The target was a copper chaperone from Actinomycetes, possibly represented by a single domain. Its site comprised a helical surface and an adjoining loop.

Target sequence: MDTLVLRVSGMSCGGCEQRIGAVLRRVEGVREVAADHTTGAVRVHVGSALLDRGVLAERLESAGYEVVEGTGR

Starting minibinder, 91 residues: SMSLEELKIKIKNQVEEAFKKIEKLAEEGKEKEAKEEIQESDFLIVEIEDMVEKNGLSEEEEKIFKEFFRLNDRKFRRFIIRVLKKLKKNQ

In silico complex, binder last:
Amino acid sequence: MDTLVLRVSGMSCGGCEQRIGAVLRRVEGVREVAADHTTGAVRVHVGSALLDRGVLAERLESAGYEVVEGTGR
Amino acid sequence: SMSLEELKIKIKNQVEEAFKKIEKLAEEGKEKEAKEEIQESDFLIVEIEDMVEKNGLSEEEEKIFKEFFRLNDRKFRRFIIRVLKKLKKNQ
Repeated sequence: MDTLVLRVSGMSCGGCEQRIGAVLRRVEGVREVAADHTTGAVRVHVGSALLDRGVLAERLESAGYEVVEGTGR
Repeated sequence: SMSLEELKIKIKNQVEEAFKKIEKLAEEGKEKEAKEEIQESDFLIVEIEDMVEKNGLSEEEEKIFKEFFRLNDRKFRRFIIRVLKKLKKNQ
């Protein structure tokens, strides 16, 4: 239902899109992930309003990506 | 298909190899390369977790592996946090 949008720096290629998708799909409550390396945008469709945006950001940062917009909230 | 023991060895080896590669790059000051290796190693670890569903393990074997995987993944995460903090201390 809800779509969360994060901006990730350091996403320079299509391979990064695949890796980010795989990483986030392991987070409980995530249904769909679309990453765009040209804009750095990561769109995450979640099945529950209980999913914490901070959890998504922490998961990406633990994988070596930097989250720009998700951390400001 | 891989047995429970082979999967346990695979995740353990993947984490150990990642530690060696990433630590060396970070100590050499190769920040970009270290981050790229972190990203790749994380993905490979995720792939190993996905293999469990494809290898025909019993329900009990899956439970045992999931716990073993969580321990190794947690160890990897703590290592990565430490490395990323070290890299952020650059000039």

The target's helices contributed R19, A22, V23, R26, R59, E61, S62 and A63 to the site, and its loop contributed G64, Y65 and E66. The binder engaged mainly through helix 2, where I38, Q39, D42, F43, V46 and E49 met the target, while R77 of helix 3 lay near target R59.

Each variant was made from and compared with the working design, the best obtained up to that point. All structures and effects came from computational prediction of the interface, and none was confirmed by experiment.

## Variant 1: E40V and E49K

Combining E40V and E49K in helix 2 had a large negative predicted effect. Binder E40 had only grazed target R19, whereas E49 had formed a salt bridge with target R26. The variant could not be placed reliably, perhaps because it removed acidic groups and added a positive charge opposite these arginines. The starting design was retained.

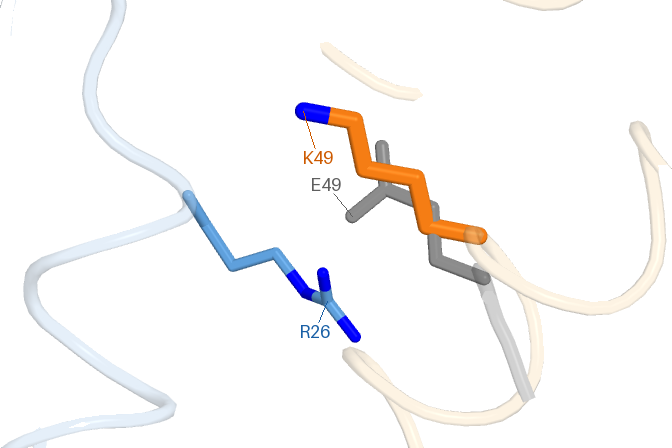
Binder replacement E49K is shown beside target R26, with the old side chain in gray, the new one in orange and the target in blue. Here and below, any dashes link polar atoms that lie close in one sampled model; the text goes by what most predictions agree on, which may be fewer bonds.

## Variant 2: D50E and I80V

The predicted effect of D50E in helix 2 with I80V in helix 3 was positive. Binder E50 rested against target R26, which the shorter aspartate had scarcely reached, and binder E53 gained a salt bridge to the same arginine. Binder V80, like the isoleucine, only brushed target S62. Fuller engagement of the arginine was a plausible cause, although neither replacement was tested alone. Both were carried forward.

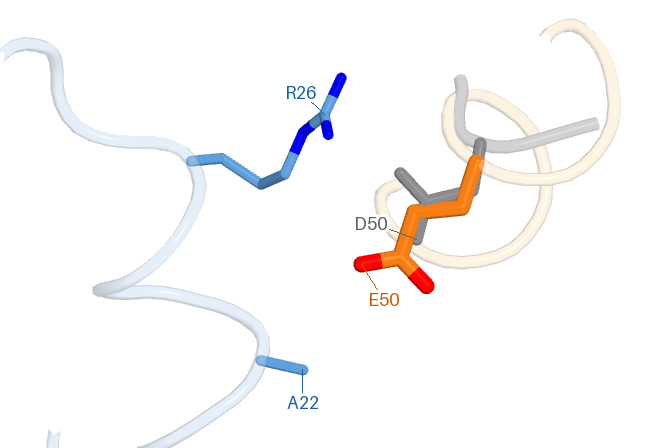
Binder replacement D50E is shown with target A22 and R26.

## Variant 3: Q39I and L84F

For Q39I with L84F, the predicted effect was strongly negative. Binder Q39 had lain against target G64 and Y65 and formed a hydrogen bond to the G64 backbone, which an isoleucine side chain cannot make. Binder L84, in helix 3, had hardly touched target E61. No dependable arrangement emerged, and neither replacement was kept.

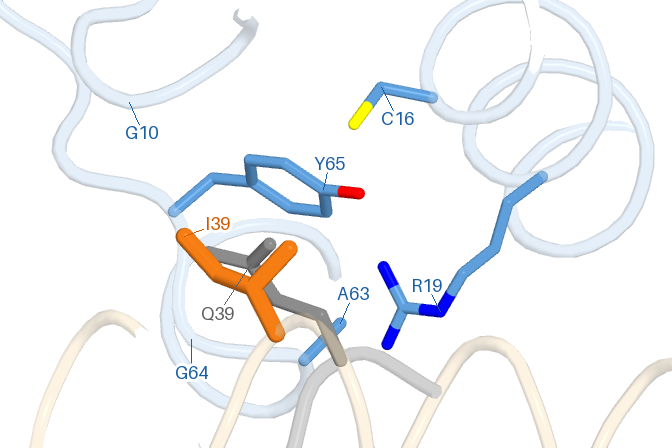
Binder replacement Q39I is shown near target R19, A63, G64 and Y65.

## Variant 4: Q39F and L84R

Q39F and L84R together produced a large negative predicted effect and were discarded. Phenylalanine lacked the amide that had bonded to target G64, while arginine offered a possible partner for target E61. With the binder's position uncertain, it was unclear whether any such pairing formed.

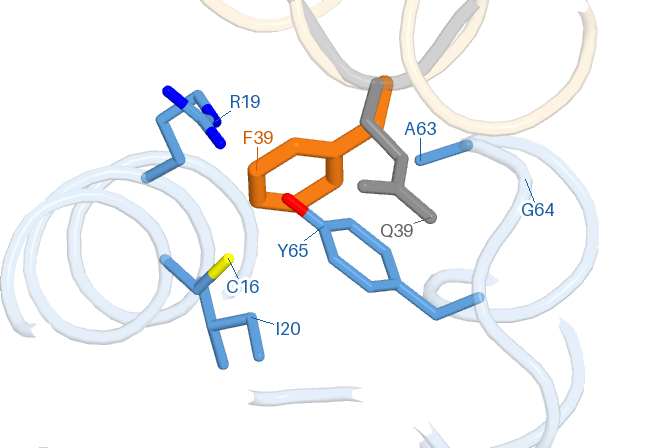
Binder replacement Q39F is overlaid on the earlier pose, near target R19, G64 and Y65.

## Variant 5: E49K

On its own, E49K had a negative predicted effect. The binder's glutamate had both leaned on target R26 and paired with its charge, whereas the lysine made only marginal contact. Loss of this attraction probably explained the decline, and the glutamate was retained.

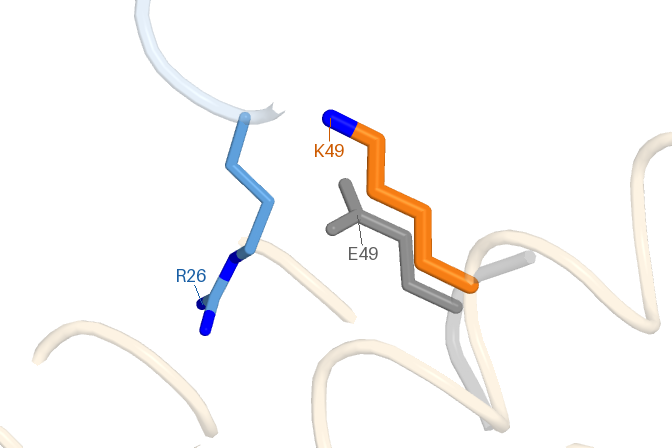
Binder replacement E49K is shown with target R26.

## Variant 6: Q39Y

The single replacement Q39Y was strongly negative in its predicted effect and was not adopted. Changing this residue alone left the binder without a reliable placement. Although tyrosine can form hydrogen bonds, its rigid ring probably could not reproduce the fit of glutamine against target G64 and Y65.

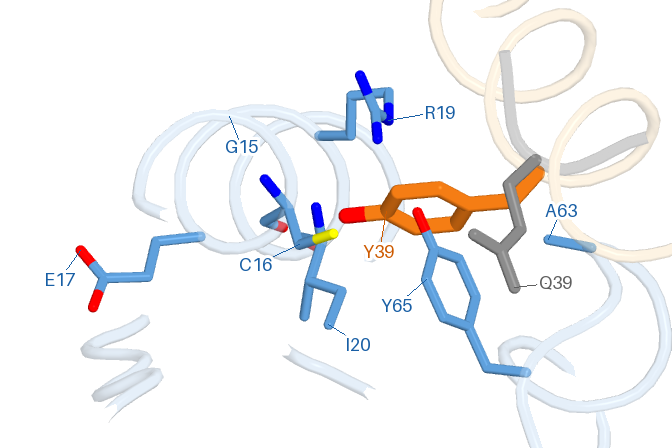
Binder replacement Q39Y is superimposed on the earlier pose, near target C16, R19, A63 and Y65.

## Variant 7: I38F and D42Q

A large negative predicted effect followed I38F and D42Q. Both original helix 2 residues had contacted target A63, and binder D42 had also formed a salt bridge with target R59. The complex was no longer confidently modelled. Larger side chains may have crowded the surface around the alanine, but their contributions could not be separated, and both were dropped.

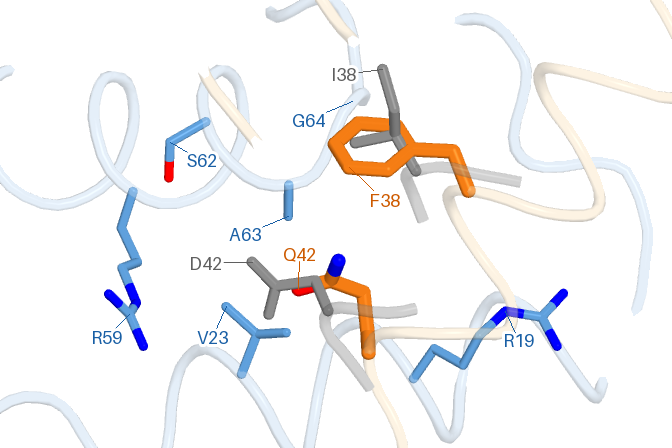
Binder replacements I38F and D42Q are shown with target R59, S62, A63 and G64.

## Variant 8: Q39E and E49Y

With Q39E and E49Y, the predicted effect was strongly negative, and the working design stood. Glutamate resembles glutamine in shape but lacks its hydrogen bond donor, which may have mattered at the backbone of target G64. Tyrosine, meanwhile, could not preserve the salt bridge to target R26. The modelled complex was too uncertain to distinguish these explanations.

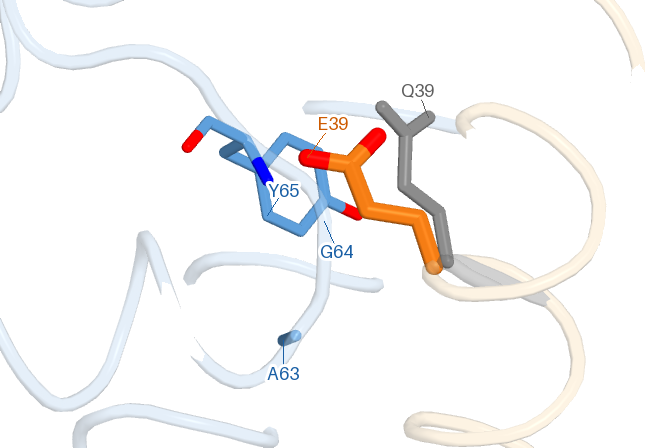
Binder replacement Q39E is laid onto the earlier pose beside target A63, G64 and Y65.

## Variant 9: F19M and V52G

F19M in helix 1 and V52G in helix 2 had a positive predicted effect. Neither binder position made a persistent contact with the target before or after, so the contacts did not explain the gain. An adjustment of the binder's own packing was possible. Both replacements entered the working design.

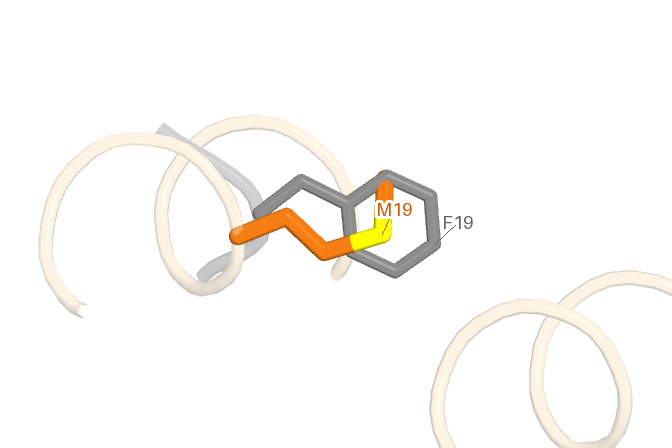
Binder replacement F19M is shown with no target residue near enough to be drawn.

## Variant 10: E53I and R77L

Introducing E53I and R77L gave a large negative predicted effect. Binder E53 had paired with target R26, while binder R77 had formed a hydrogen bond with target S62 and lain against target R59 despite their like charges. Aliphatic side chains could supply neither polar interaction, which may explain why no clear binding mode was found. Neither was kept.

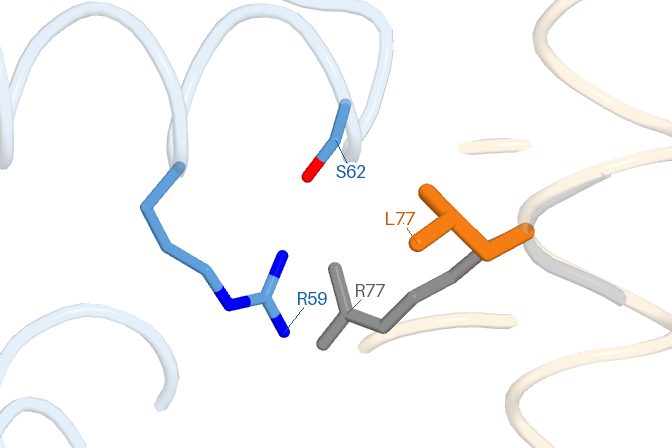
Binder replacement R77L is overlaid on the earlier pose beside target R59 and S62.

## Variant 11: Q39E and R77Y

The predicted effect of Q39E with R77Y was strongly negative, and the pair was rejected. Tyrosine removed a positive charge near target R59, yet the binder could not be positioned with confidence. Any relief of repulsion was apparently outweighed by disturbing the contacts with target G64, S62 or both.

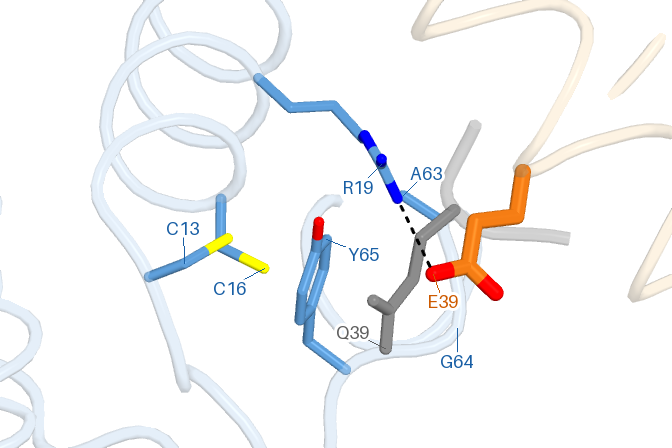
Binder replacement Q39E is shown near target R19, A63, G64 and Y65.

## Variant 12: D42V and F43D

Pairing D42V with F43D had a large negative predicted effect. Valine removed the charge that had paired with target R59, and aspartate replaced a ring that had covered target R19 and A22. No trustworthy complex resulted, possibly because a short carboxylate was a poor substitute for that nonpolar surface. The working design was unchanged.

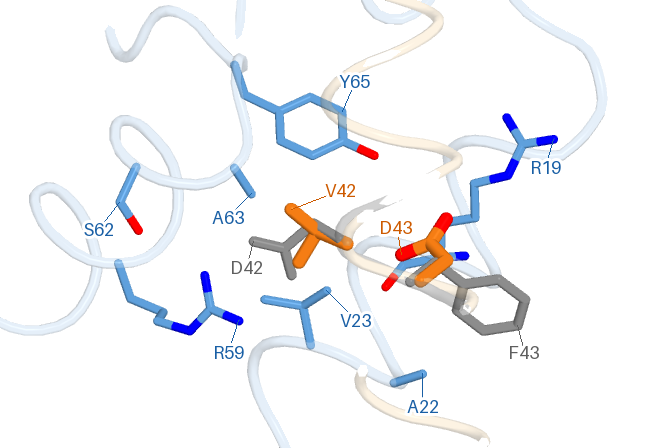
Binder replacements D42V and F43D are superimposed on the earlier pose, near target R19, A22, R59 and A63.

## Variant 13: D42K and E53Y

D42K and E53Y were strongly negative in their joint predicted effect and were set aside. They removed the acidic partners of target R59 and R26, respectively, and the lysine may also have repelled R59. This remained an inference, since the variant's orientation was unresolved.

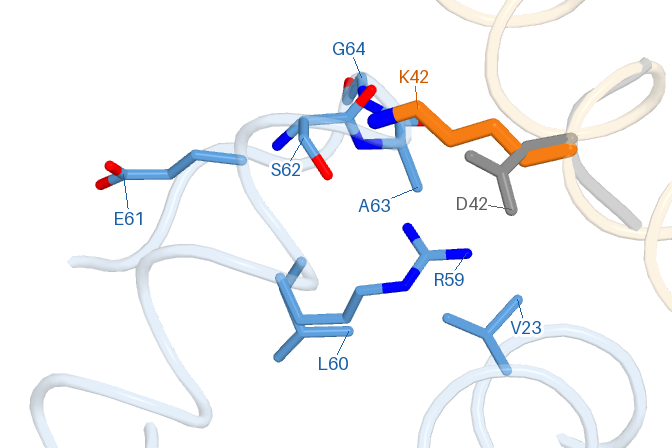
Binder replacement D42K is laid onto the earlier pose near target V23, R59, S62 and A63.

## Variant 14: F43S and E53W

For F43S with E53W, the predicted effect was large and negative. Serine was probably too small to replace the binder's ring against target R19 and A22, and tryptophan offered no charge to target R26. The new contacts could not be assigned reliably, and neither replacement was retained.

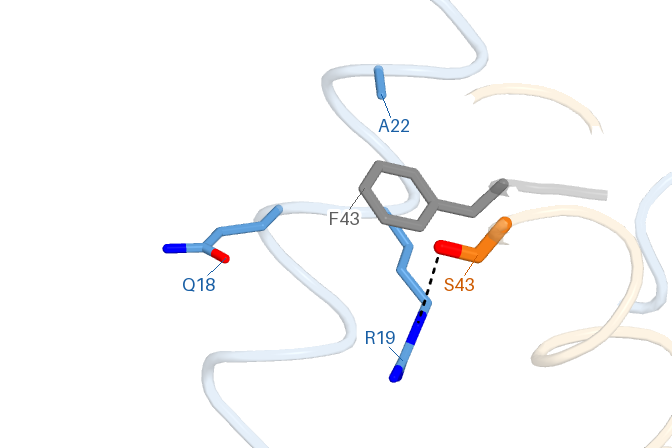
Binder replacement F43S is shown with target Q18, R19 and A22.

## Variant 15: D42T

D42T alone had a positive predicted effect and joined the working design. Threonine kept the contact with target A63 but gave up the salt bridge to target R59. Elsewhere, binder R77 and I81 gained packing against target S62, while binder E50 loosened from target R26. The salt bridge was therefore dispensable in this setting, and a compact, neutral residue may have let helix 3 settle more closely on the target.

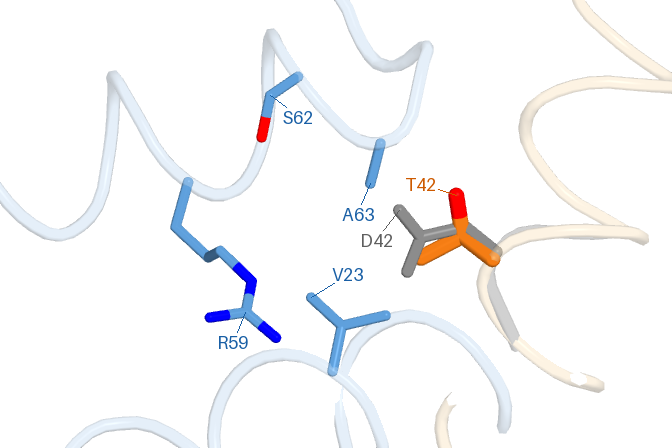
Binder replacement D42T is shown with target V23, R59, S62 and A63.

## Variant 16: E49K and E50T

A large negative predicted effect accompanied E49K and E50T. Binder K49 still lay against target R26, but like charges now stood in place of a salt bridge. Binder position 50 only grazed that arginine before and after, and binder V46 lost its contact with target V23. Repulsion was a likely contributor, consistent with the result for E49K alone, and both glutamates were retained.

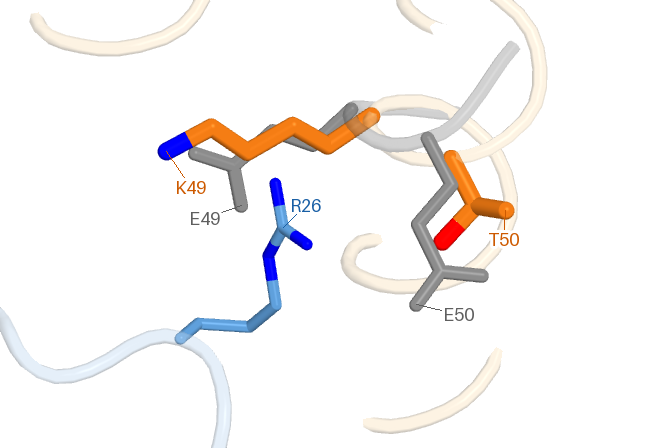
Binder replacements E49K and E50T are shown beside target R26.

## Variant 17: F43K and E49Y

The combination of F43K and E49Y had a strongly negative predicted effect and was not carried forward. Lysine put a positive charge where the ring had met target R19 and A22, while tyrosine removed a salt bridge to target R26. Either change could have accounted for the lack of a well-defined complex.

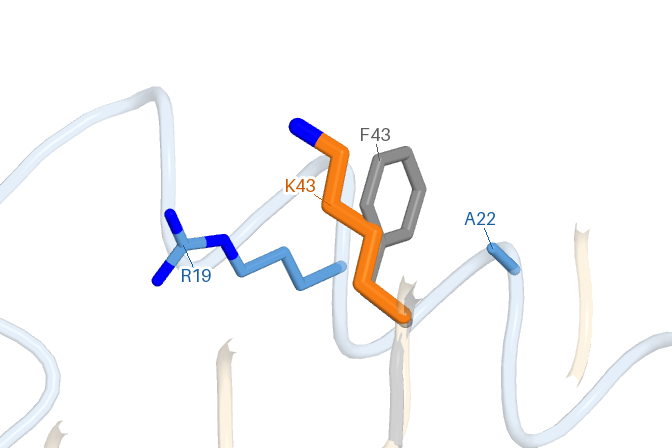
Binder replacement F43K is overlaid on the earlier pose beside target R19 and A22.

## Variant 18: E50A and R77W

With E50A and R77W, the predicted effect was strongly negative, leaving the working design in place. Binder E50 had made little contact with target R26, whereas binder R77 had rested on target R59 and S62. A bulky indole may have fitted poorly there, although the variant's placement was uncertain and neither replacement was isolated.

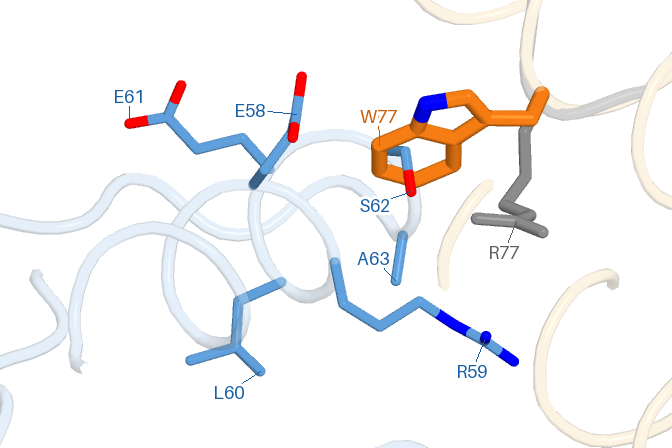
Binder replacement R77W is superimposed on the earlier pose, near target E58, R59 and S62.

## The resulting design and the target's preferences

The best design overall carried F19M, D42T, D50E, V52G and I80V, and its predicted interface was confident and ranked far above that of the start.

Final sequence: SMSLEELKIKIKNQVEEAMKKIEKLAEEGKEKEAKEEIQESTFLIVEIEEMGEKNGLSEEEEKIFKEFFRLNDRKFRRFVIRVLKKLKKNQ

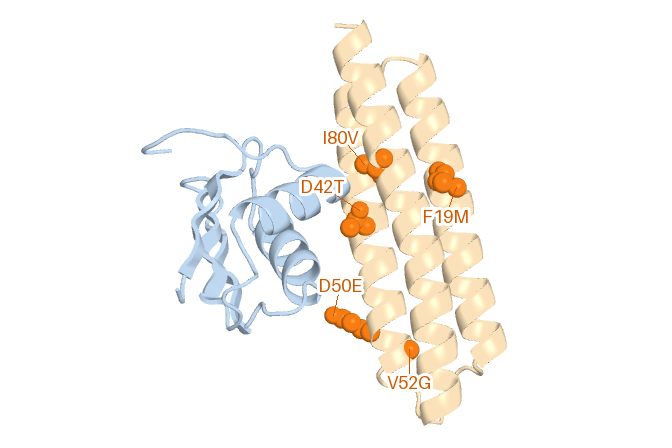
The final complex is shown with the target in pale blue, the binder in pale orange and the side chains that differ from the start as orange spheres.

The predictions favored an interface carried by binder helix 2. At one end, glutamine at position 39 bonded to the backbone of target G64 and lay against Y65. At the other, binder E49 and E53 supplied acidic partners for target R26. Nonpolar side chains provided packing along the helix, with binder I38 on target A63 and G64, binder F43 on target R19 and A22, and binder V46 on target A22, V23 and R26. Binder E40 also rested against target R19. Beside target A63, threonine was preferred to aspartate at binder position 42, and helix 3 completed the interface by bringing R77, V80 and I81 against target S62.

The clearest changes to avoid in the binder were tyrosine at position 39 and lysine at position 49, each unfavorable alone. Every other variant that replaced binder Q39 also fared poorly, as did those that made F43 polar or charged, removed the charge of E53, or exchanged R77 for an aliphatic or aromatic residue, although this evidence came from paired replacements. Overall, the predictions favored an amide at the target's loop, negative charge around its R26, and close packing in between.